# Editing a nanobody against an AlpA family phage regulatory protein

Target, an AlpA family phage regulatory protein from Pseudomonadota: MKNETELEKYIRPAQLVKERFVPFSAPTLWRKVKDGNFPKPLKINGITAWPLSVIRAWQQQVSGGAEQEAA

Starting nanobody, numbered sequentially along the chain: QVQLQESGGGLVQAGGSLRLSCAASGRTSSLETMGWFRQAPGKEREFVATILLDLGVAYYTDSVKGRFTISRDNAKNTVYLQMNSLKPDDTAVYYCAAANNLVFNEENESYYDYWGQGTQVTVSS

The predicted pose of the binder on its target:
């Protein structure tokens, strides 16, 4: 858990996929955003990015109800 | 289980400001998302703003970006909507909404578990 005074990290779309923050491809990422199944990005000084804390919260929410089954 | 009470509505001239409040009571410890919707006469209710309570991350509909600011005071279980540069088109009943989960499809009303009764905002020209 980050403390209240730490700056938020922002993850750009290419980094989100390339560094495996999500288990799906870039086309699937944008489909999920469009469908409301992944958080919408923010615009930070014109740059599209997600706060890392939002990505972590999404991961927790999908895994918190997740089954312990092989994919 | 959770009750939402809006306040701060009223009549204001175009260009003016209002601050709406929504206080949550009851079993509020599990709330993760709160936000605002509005319904103008003869129109469908539409998303205005939402905030992820623990994260402090806010999302806005395009027509209010730069004019409205949602904020929260988690100690008081209250969210606020600061509305600046008001236009006649902002005239509507404003509803507070809340959810026990993080809502990432923020404009879809079905993801919100609790709703207030609404507060009227009227912007005169």
């Amino acid at each position: 858990m980050k403390n209240e005074t730490e700056l938020e990290k922002y993850i750009r779309p290419a980094q989100l996929v390339k560094e495996r923050f999500v288990p799906f491809s870039a086309p699937t990422l944008w489909r999920k955003v469009k469908d409301g199944n992944f958080p919408k990005p923010l615009k930070i000084n014109g740059i599209t990015a997600w706060p890392l804390s939002v990505i972590r919260a999404w991961q927790q929410q999908v895994s918190g109800g997740a089954e312990q089954e092989a994919a | 289980q959770v009750q939402l009470q809006e306040s701060g509505g009223g009549l204001v001239q175009a260009g003016g400001s209002l601050r709406l409040s929504c206080a949550a009571s009851g079993r509020t410890s599990s709330l993760e998302t709160m936000g605002w919707f509005r319904q103008a006469p003869g129109k469908e209710r539409e998303f205005v703003a939402t905030i992820l309570l623990d994260l402090g991350v806010a999302y806005y509909t395009d027509s209010v970006k730069g004019r409205f600011t949602i904020s929260r005071d988690n100690a008081k279980n209250t969210v606020y909507l600061q509305m600046n540069s008001l236009k006649p088109d902002d005239t509507a009943v404003y509803y507070c909404a809340a959810a026990n989960n993080l809502v990432f499809n923020e404009e879809n009303e079905s993801y919100y578990d609790y709703w207030g009764q609404g507060t009227q905002v009227t912007v005169s020209s």

All structures and binding changes here are computational predictions, not laboratory observations.

## CDR2 and the surface around the target's Val54

After Leu52Tyr, the binder shows a predicted gain in affinity over the starting design. Leu52 only grazes the target's Val54, whereas the larger tyrosine rests against it, probably covering more of that hydrophobic side chain. The binder's Phe104 also picks up the target's Phe38. This variant becomes the current lead.

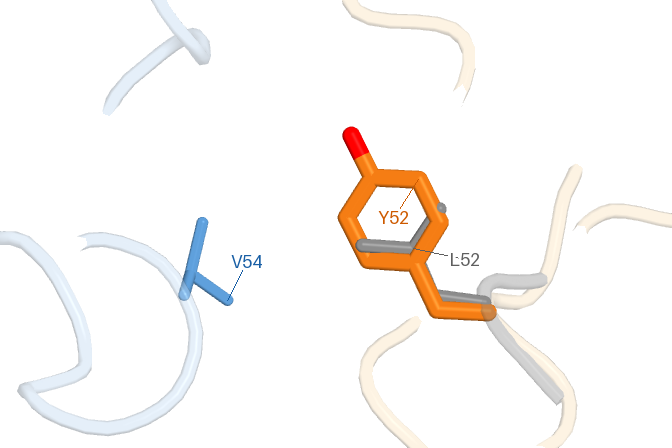
Leu52Tyr beside Val54, with the old side chain in gray, the new one in orange and target residues in blue. Dashes in these pictures mark polar contacts in a single prediction; some don't hold up in repeat predictions, and the text doesn't count them.

Consider Tyr59Phe, which is predicted to worsen binding. Tyr59 lies against the target's Lys40 and Leu42 and hydrogen bonds to the Lys40 backbone. Phenylalanine keeps the ring but lacks the hydroxyl, so losing that bond is a plausible cause, although the variant has no reliable pose to check. Tyr59 stays.

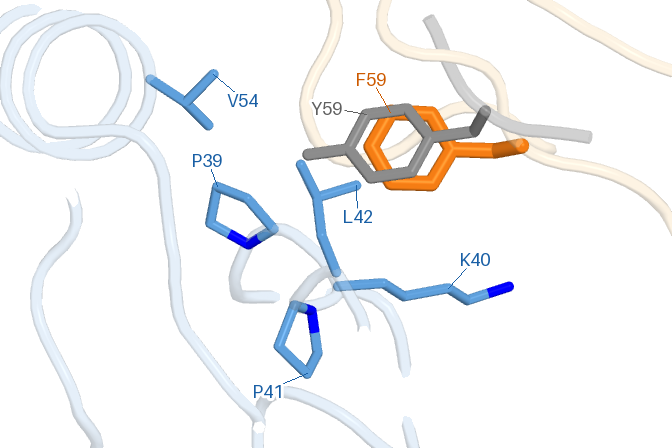
Tyr59Phe with the target's Lys40, Leu42 and Val54.

Variant Leu55Val/Ala58Gly/Asp113Lys, modelled against the target, gives a gain in affinity. Val55 keeps leucine's contact with the target's Ser53 but gives up Val54, while position 58 still just brushes Leu42. In CDR3, Lys113 reaches the target's Ala71, where aspartate had no lasting contact. The binder's Phe104 gains Asn37, and its Asn105 loses its packing against Gly36. This comparison cannot apportion the credit, and all three edits enter the current lead.

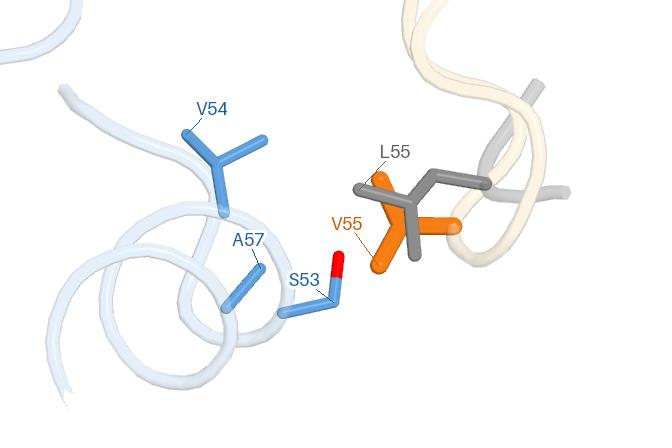
Leu55Val with the target's Ser53, Val54 and Ala57.

Under the Val55Leu variant, interaction with the target is predicted to be strongly disfavoured. Leucine regains the target's Val54, and the binder's Phe104 and Asn105 pick up Gln61 and Gly36, respectively. However, the binder's Val57 loses Pro51 and Phe104 loses Asn37, suggesting that the longer side chain shifts how the loops sit. This reversal isolates Val55 as valuable, so it stays.

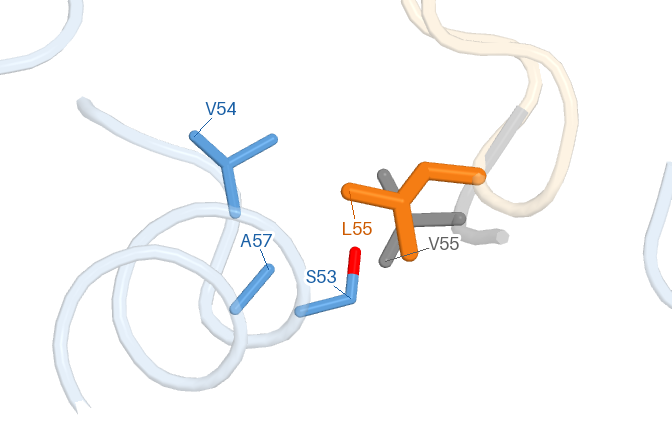
Val55Leu with the target's Ser53, Val54 and Ala57.

## CDR3 and the target's loop from Gly36 to Lys40

With Phe104Gln/Ser110Ile/Tyr111His, predicted affinity falls sharply. In the current lead, Phe104 nestles among the target's Gly36, Asn37, Phe38, Pro39 and Trp58, while Ser110 and Tyr111 only skim its C-terminal alanines. Replacing that ring with a polar amide is the obvious suspect, but with three edits and no dependable pose, the blame remains an inference. None is kept.

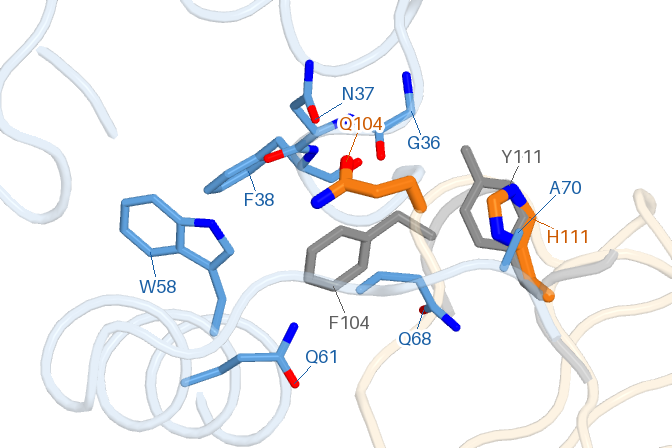
Phe104Gln and Tyr111His, laid onto the current lead's pose, with target residues including Phe38, Trp58 and Ala70.

If the binder takes on Glu107Arg, its engagement with the target is expected to be badly impaired. Glu107 makes only glancing contact with the target's Lys40, but their charges are complementary. Arginine puts a positive charge near that lysine, and repulsion probably explains the loss. Glu107 stays.

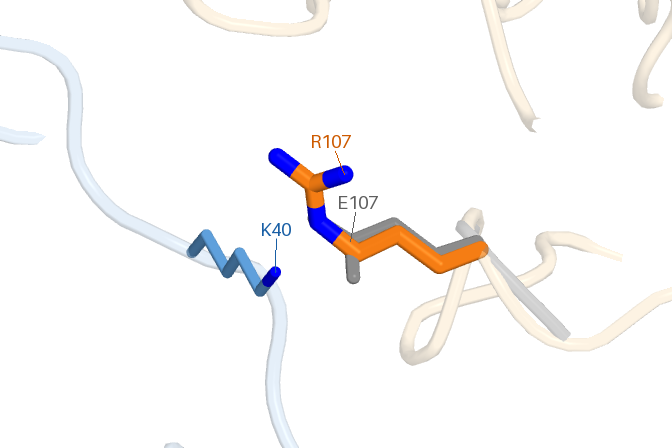
Glu107Arg near the target's Lys40.

## Along the target's helix and the neighbouring strand

After Val55Leu/Leu102Val/Val103Phe, the binder shows a large predicted loss in affinity relative to the current lead. Leu102 normally sits against the target's Ala57 and Gln61, with a backbone hydrogen bond to Gln61, while Val103 has no persistent contact. The variant cannot be placed reliably. Since Val55Leu is costly alone, this rejected combination says little about the other two edits.

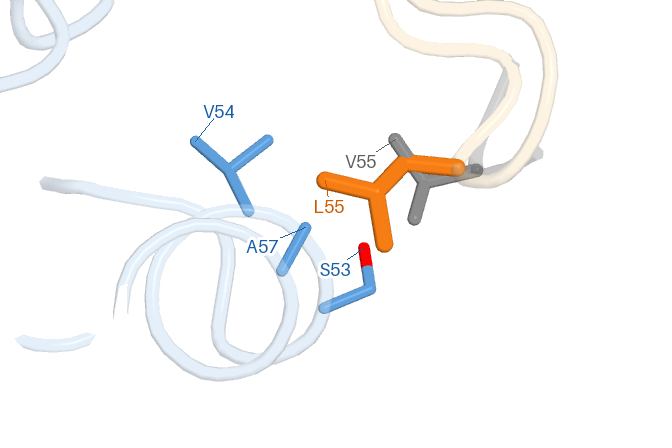
Val55Leu, laid onto the current lead's pose, with the target's Ser53, Val54 and Ala57.

Consider Tyr52Val, which is predicted to weaken binding greatly. No trustworthy pose emerges, but valine is probably too short to cover the target's Val54 as tyrosine does. That fits the marginal contact made by the original leucine: reach seems to matter here, beyond hydrophobicity. Tyr52 stays.

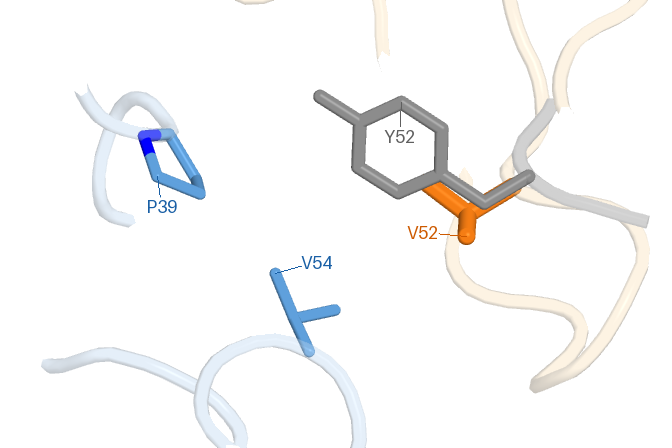
Tyr52Val with the target's Pro39 and Val54.

Variant Val55Asn, modelled against the target, gives a large loss in affinity and no convincing pose. Although the binder's Val55 touches a polar residue, the target's Ser53, the neighbouring Val54 and Ala57 are nonpolar. An amide may give up water there without finding good replacement hydrogen bonds. The edit is dropped.

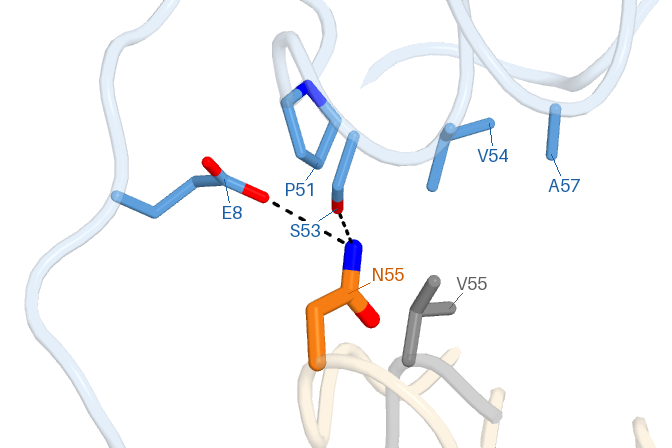
Val55Asn with target residues including Ser53, Val54 and Ala57.

Under the Glu32Thr/Tyr59Arg/Asn105Leu variant, interaction is predicted to be heavily disfavoured. The binder's Glu32 and Asn105 make only faint contact with the target's Gln61 and Gly36, respectively, so Tyr59 has the most to lose. Arginine removes its ring and hydroxyl and could repel the target's Lys40. The pose is uncertain and the edits are not separated, so this explanation is tentative. All three are discarded.

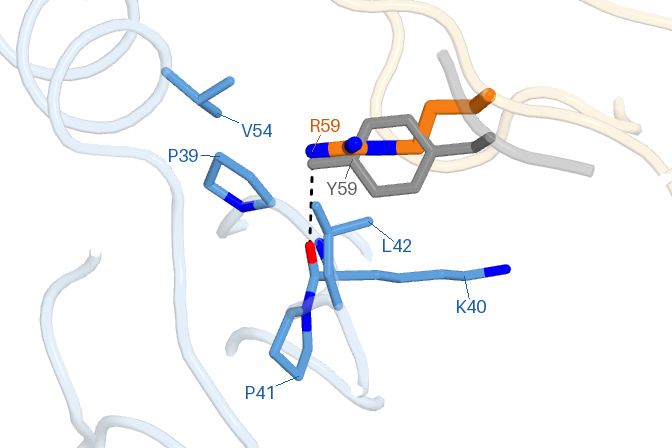
Tyr59Arg with the target's Lys40, Leu42 and Val54.

With Leu102Tyr, computed affinity falls steeply. Tyrosine keeps both the packing against the target's Ala57 and Gln61 and the backbone hydrogen bond. The changes appear farther along CDR3, where Phe104 loses the target's Gly36 and Asn37 while Asn105 gains Gly36. The bulkier ring may nudge Phe104 out of its best position, and Leu102 stays.

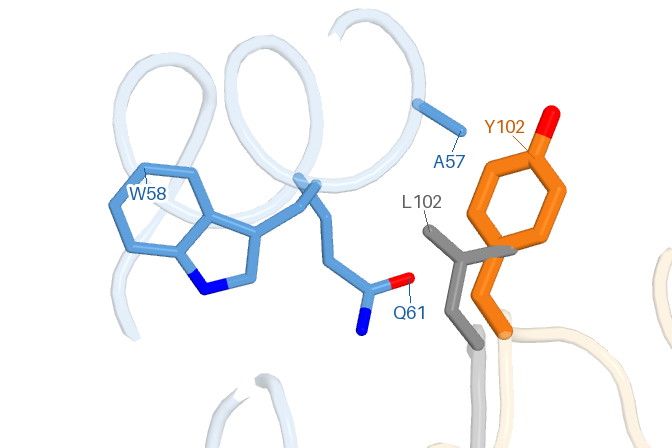
Leu102Tyr with the target's Ala57, Trp58 and Gln61.

If the binder takes on Val55Asp, its engagement is expected to be severely impaired. The modelling settles on no reliable pose, but partly burying a charge where valine meets the target's Ser53 would probably be costly. Together with leucine and asparagine, this rejected edit suggests that the site prefers something both compact and nonpolar.

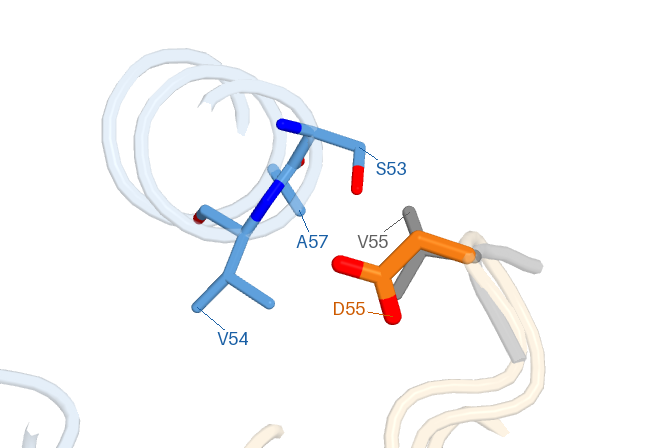
Val55Asp, laid onto the current lead's pose, with the target's Ser53, Val54 and Ala57.

After Leu102Thr/Ser110His/Lys113Met, the binder shows a large predicted drop in affinity from the current lead. Threonine is shorter and more polar than leucine and may cover the target's Ala57 and Gln61 poorly. The other edits alter residues that touch the target's C-terminal alanines. Without a credible pose or separate edits, the cause stays open, and none is kept.

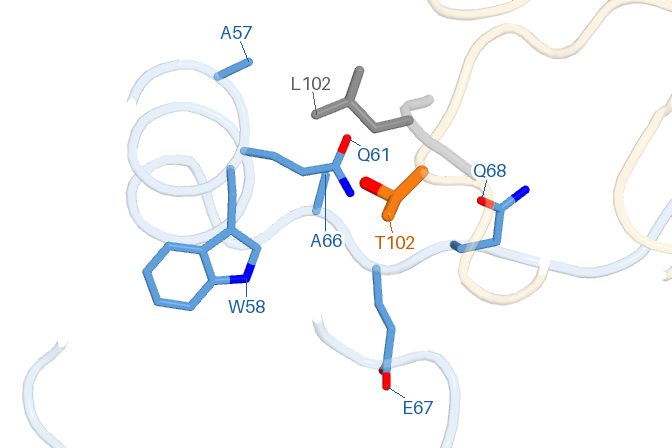
Leu102Thr, laid onto the current lead's pose, with target residues including Ala57, Trp58 and Gln61.

## Around the three CDR loops

Consider Glu32Lys in CDR1, which is predicted to improve binding. Glutamate only brushes the target's Gln61, and lysine has no stable target contact at all, so the contacts do not explain the gain. Lys32 joins the current lead.

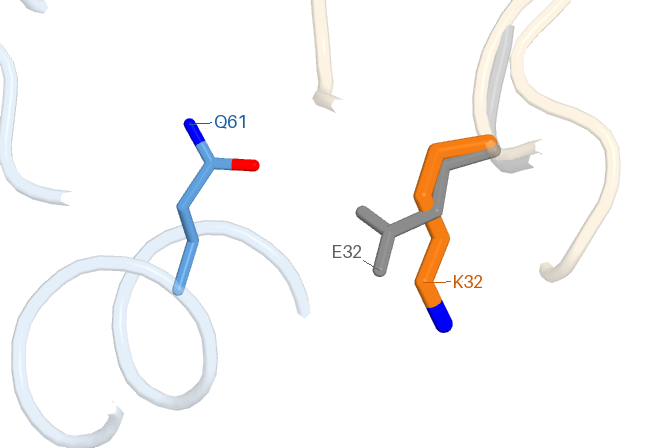
Glu32Lys near the target's Gln61.

Variant Leu102Gln, modelled against the target, gives a large loss in affinity. The backbone hydrogen bond to the target's Gln61 survives, but the packing against Ala57 and Gln61 disappears. That bond alone seems insufficient. Taken with the tyrosine result, this suggests that position 102 needs leucine's size as well as its hydrophobicity, so Leu102 stays.

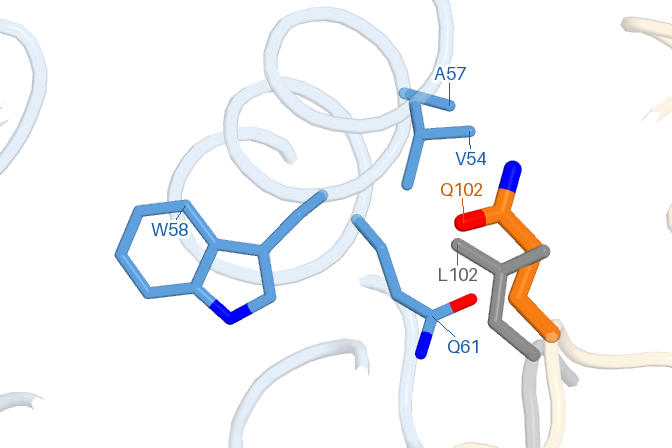
Leu102Gln with the target's Ala57, Trp58 and Gln61.

Under the Glu106Ile variant, interaction is predicted to be favoured. Glu106 both packs against the target's Lys40 and forms a salt bridge with it, whereas isoleucine keeps only the packing. An exposed salt bridge can be worth little once the cost of shedding water is paid, and isoleucine may suit lysine's hydrocarbon stem better. Ile106 enters the current lead.

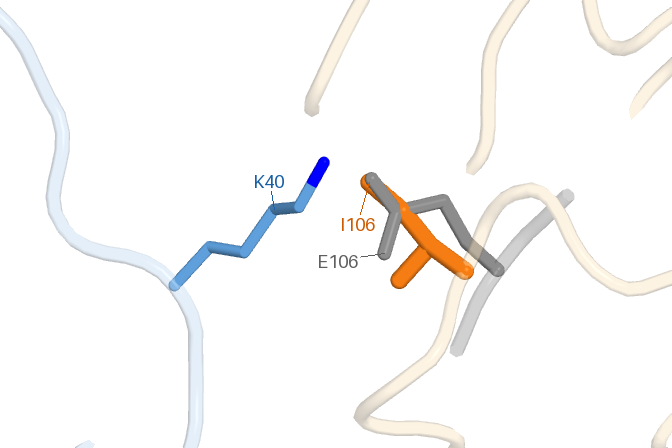
Glu106Ile beside the target's Lys40.

With Ser110Lys, predicted affinity stays about where it was. By now Ser110 has no consistent target contact, and lysine makes none either, so the added charge probably sits in solvent. The current lead keeps serine.

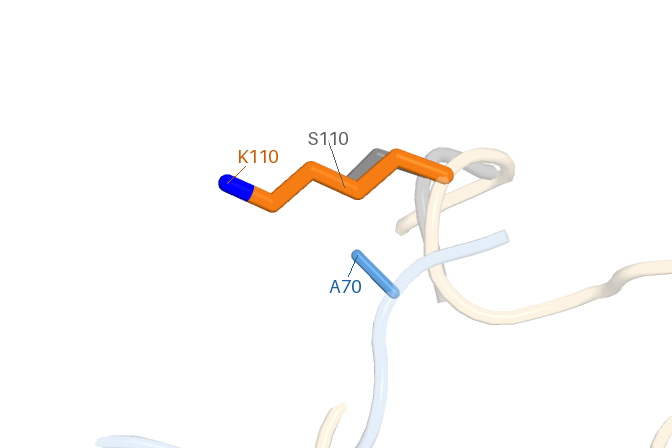
Ser110Lys near the target's Ala70.

If the binder takes on Leu53Val, its engagement is expected to be roughly preserved. Although this position lies next to the binder's Tyr52, neither side chain makes lasting contact with the target, which probably explains the indifference. Leu53 stays.

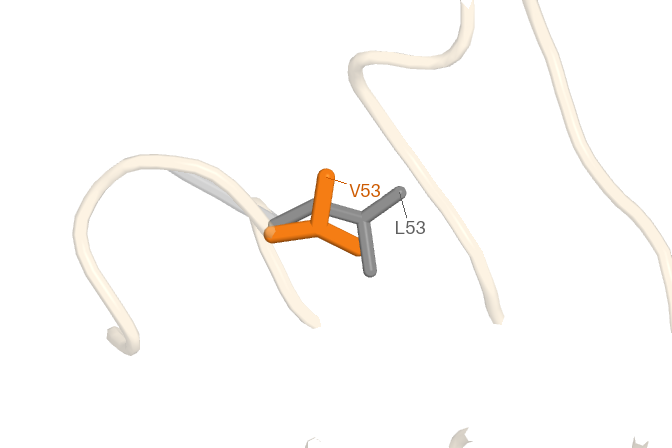
Leu53Val, with no target residue close enough to be drawn.

After Gly58Ala, the binder shows approximate parity in predicted affinity with the current lead. Both residues just graze the target's Leu42, and the binder's Val57 loses its contact with Leu42 at no evident cost. This reversal suggests that Ala58Gly contributed little to the earlier triple edit. The current lead keeps glycine.

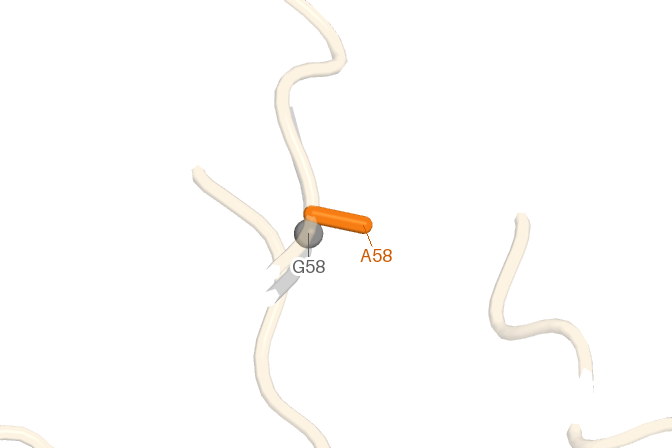
Gly58Ala, with no target residue close enough to be drawn.

## The whole interface

The best design carries Glu32Lys/Leu52Tyr/Leu55Val/Ala58Gly/Glu106Ile/Asp113Lys. It is predicted to bind far better than the starting nanobody, and its interface is modelled with confidence.

Its sequence: QVQLQESGGGLVQAGGSLRLSCAASGRTSSLKTMGWFRQAPGKEREFVATIYLDVGVGYYTDSVKGRFTISRDNAKNTVYLQMNSLKPDDTAVYYCAAANNLVFNIENESYYKYWGQGTQVTVSS

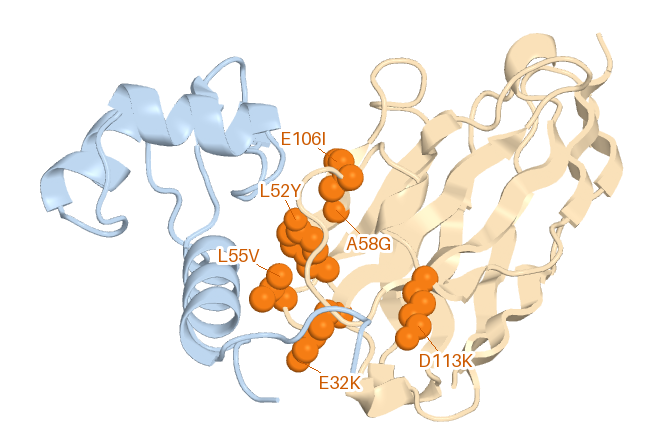
The final complex, with the target in pale blue, the binder in pale orange and the side chains that differ from the start as orange spheres.

The predictions favour closely fitted, mostly nonpolar contacts from CDR2 and CDR3. In CDR2, that means a tyrosine at 52 to reach the target's Val54, a compact valine at 55 against Ser53, and a tyrosine at 59 to lie on Lys40 and Leu42 while hydrogen bonding to the Lys40 backbone. The binder's Val57, never varied, touches Leu42, Pro51 and Val54.

In CDR3, they favour leucine at 102 against the target's Ala57 and Gln61, and isoleucine over glutamate at 106 beside Lys40. The binder's Phe104 spans the target's Gly36 to Pro39 and Trp58 and looks worth preserving, though it is never edited alone. Lysine at binder position 32 helps for unclear reasons, while positions 53, 58 and 110 tolerate the single edits tried.

The predictions argue against shortening the binder's Tyr52, removing the Tyr59 hydroxyl, putting larger or polar side chains at 55 or 102, and placing a positive charge at 107, close to the target's Lys40.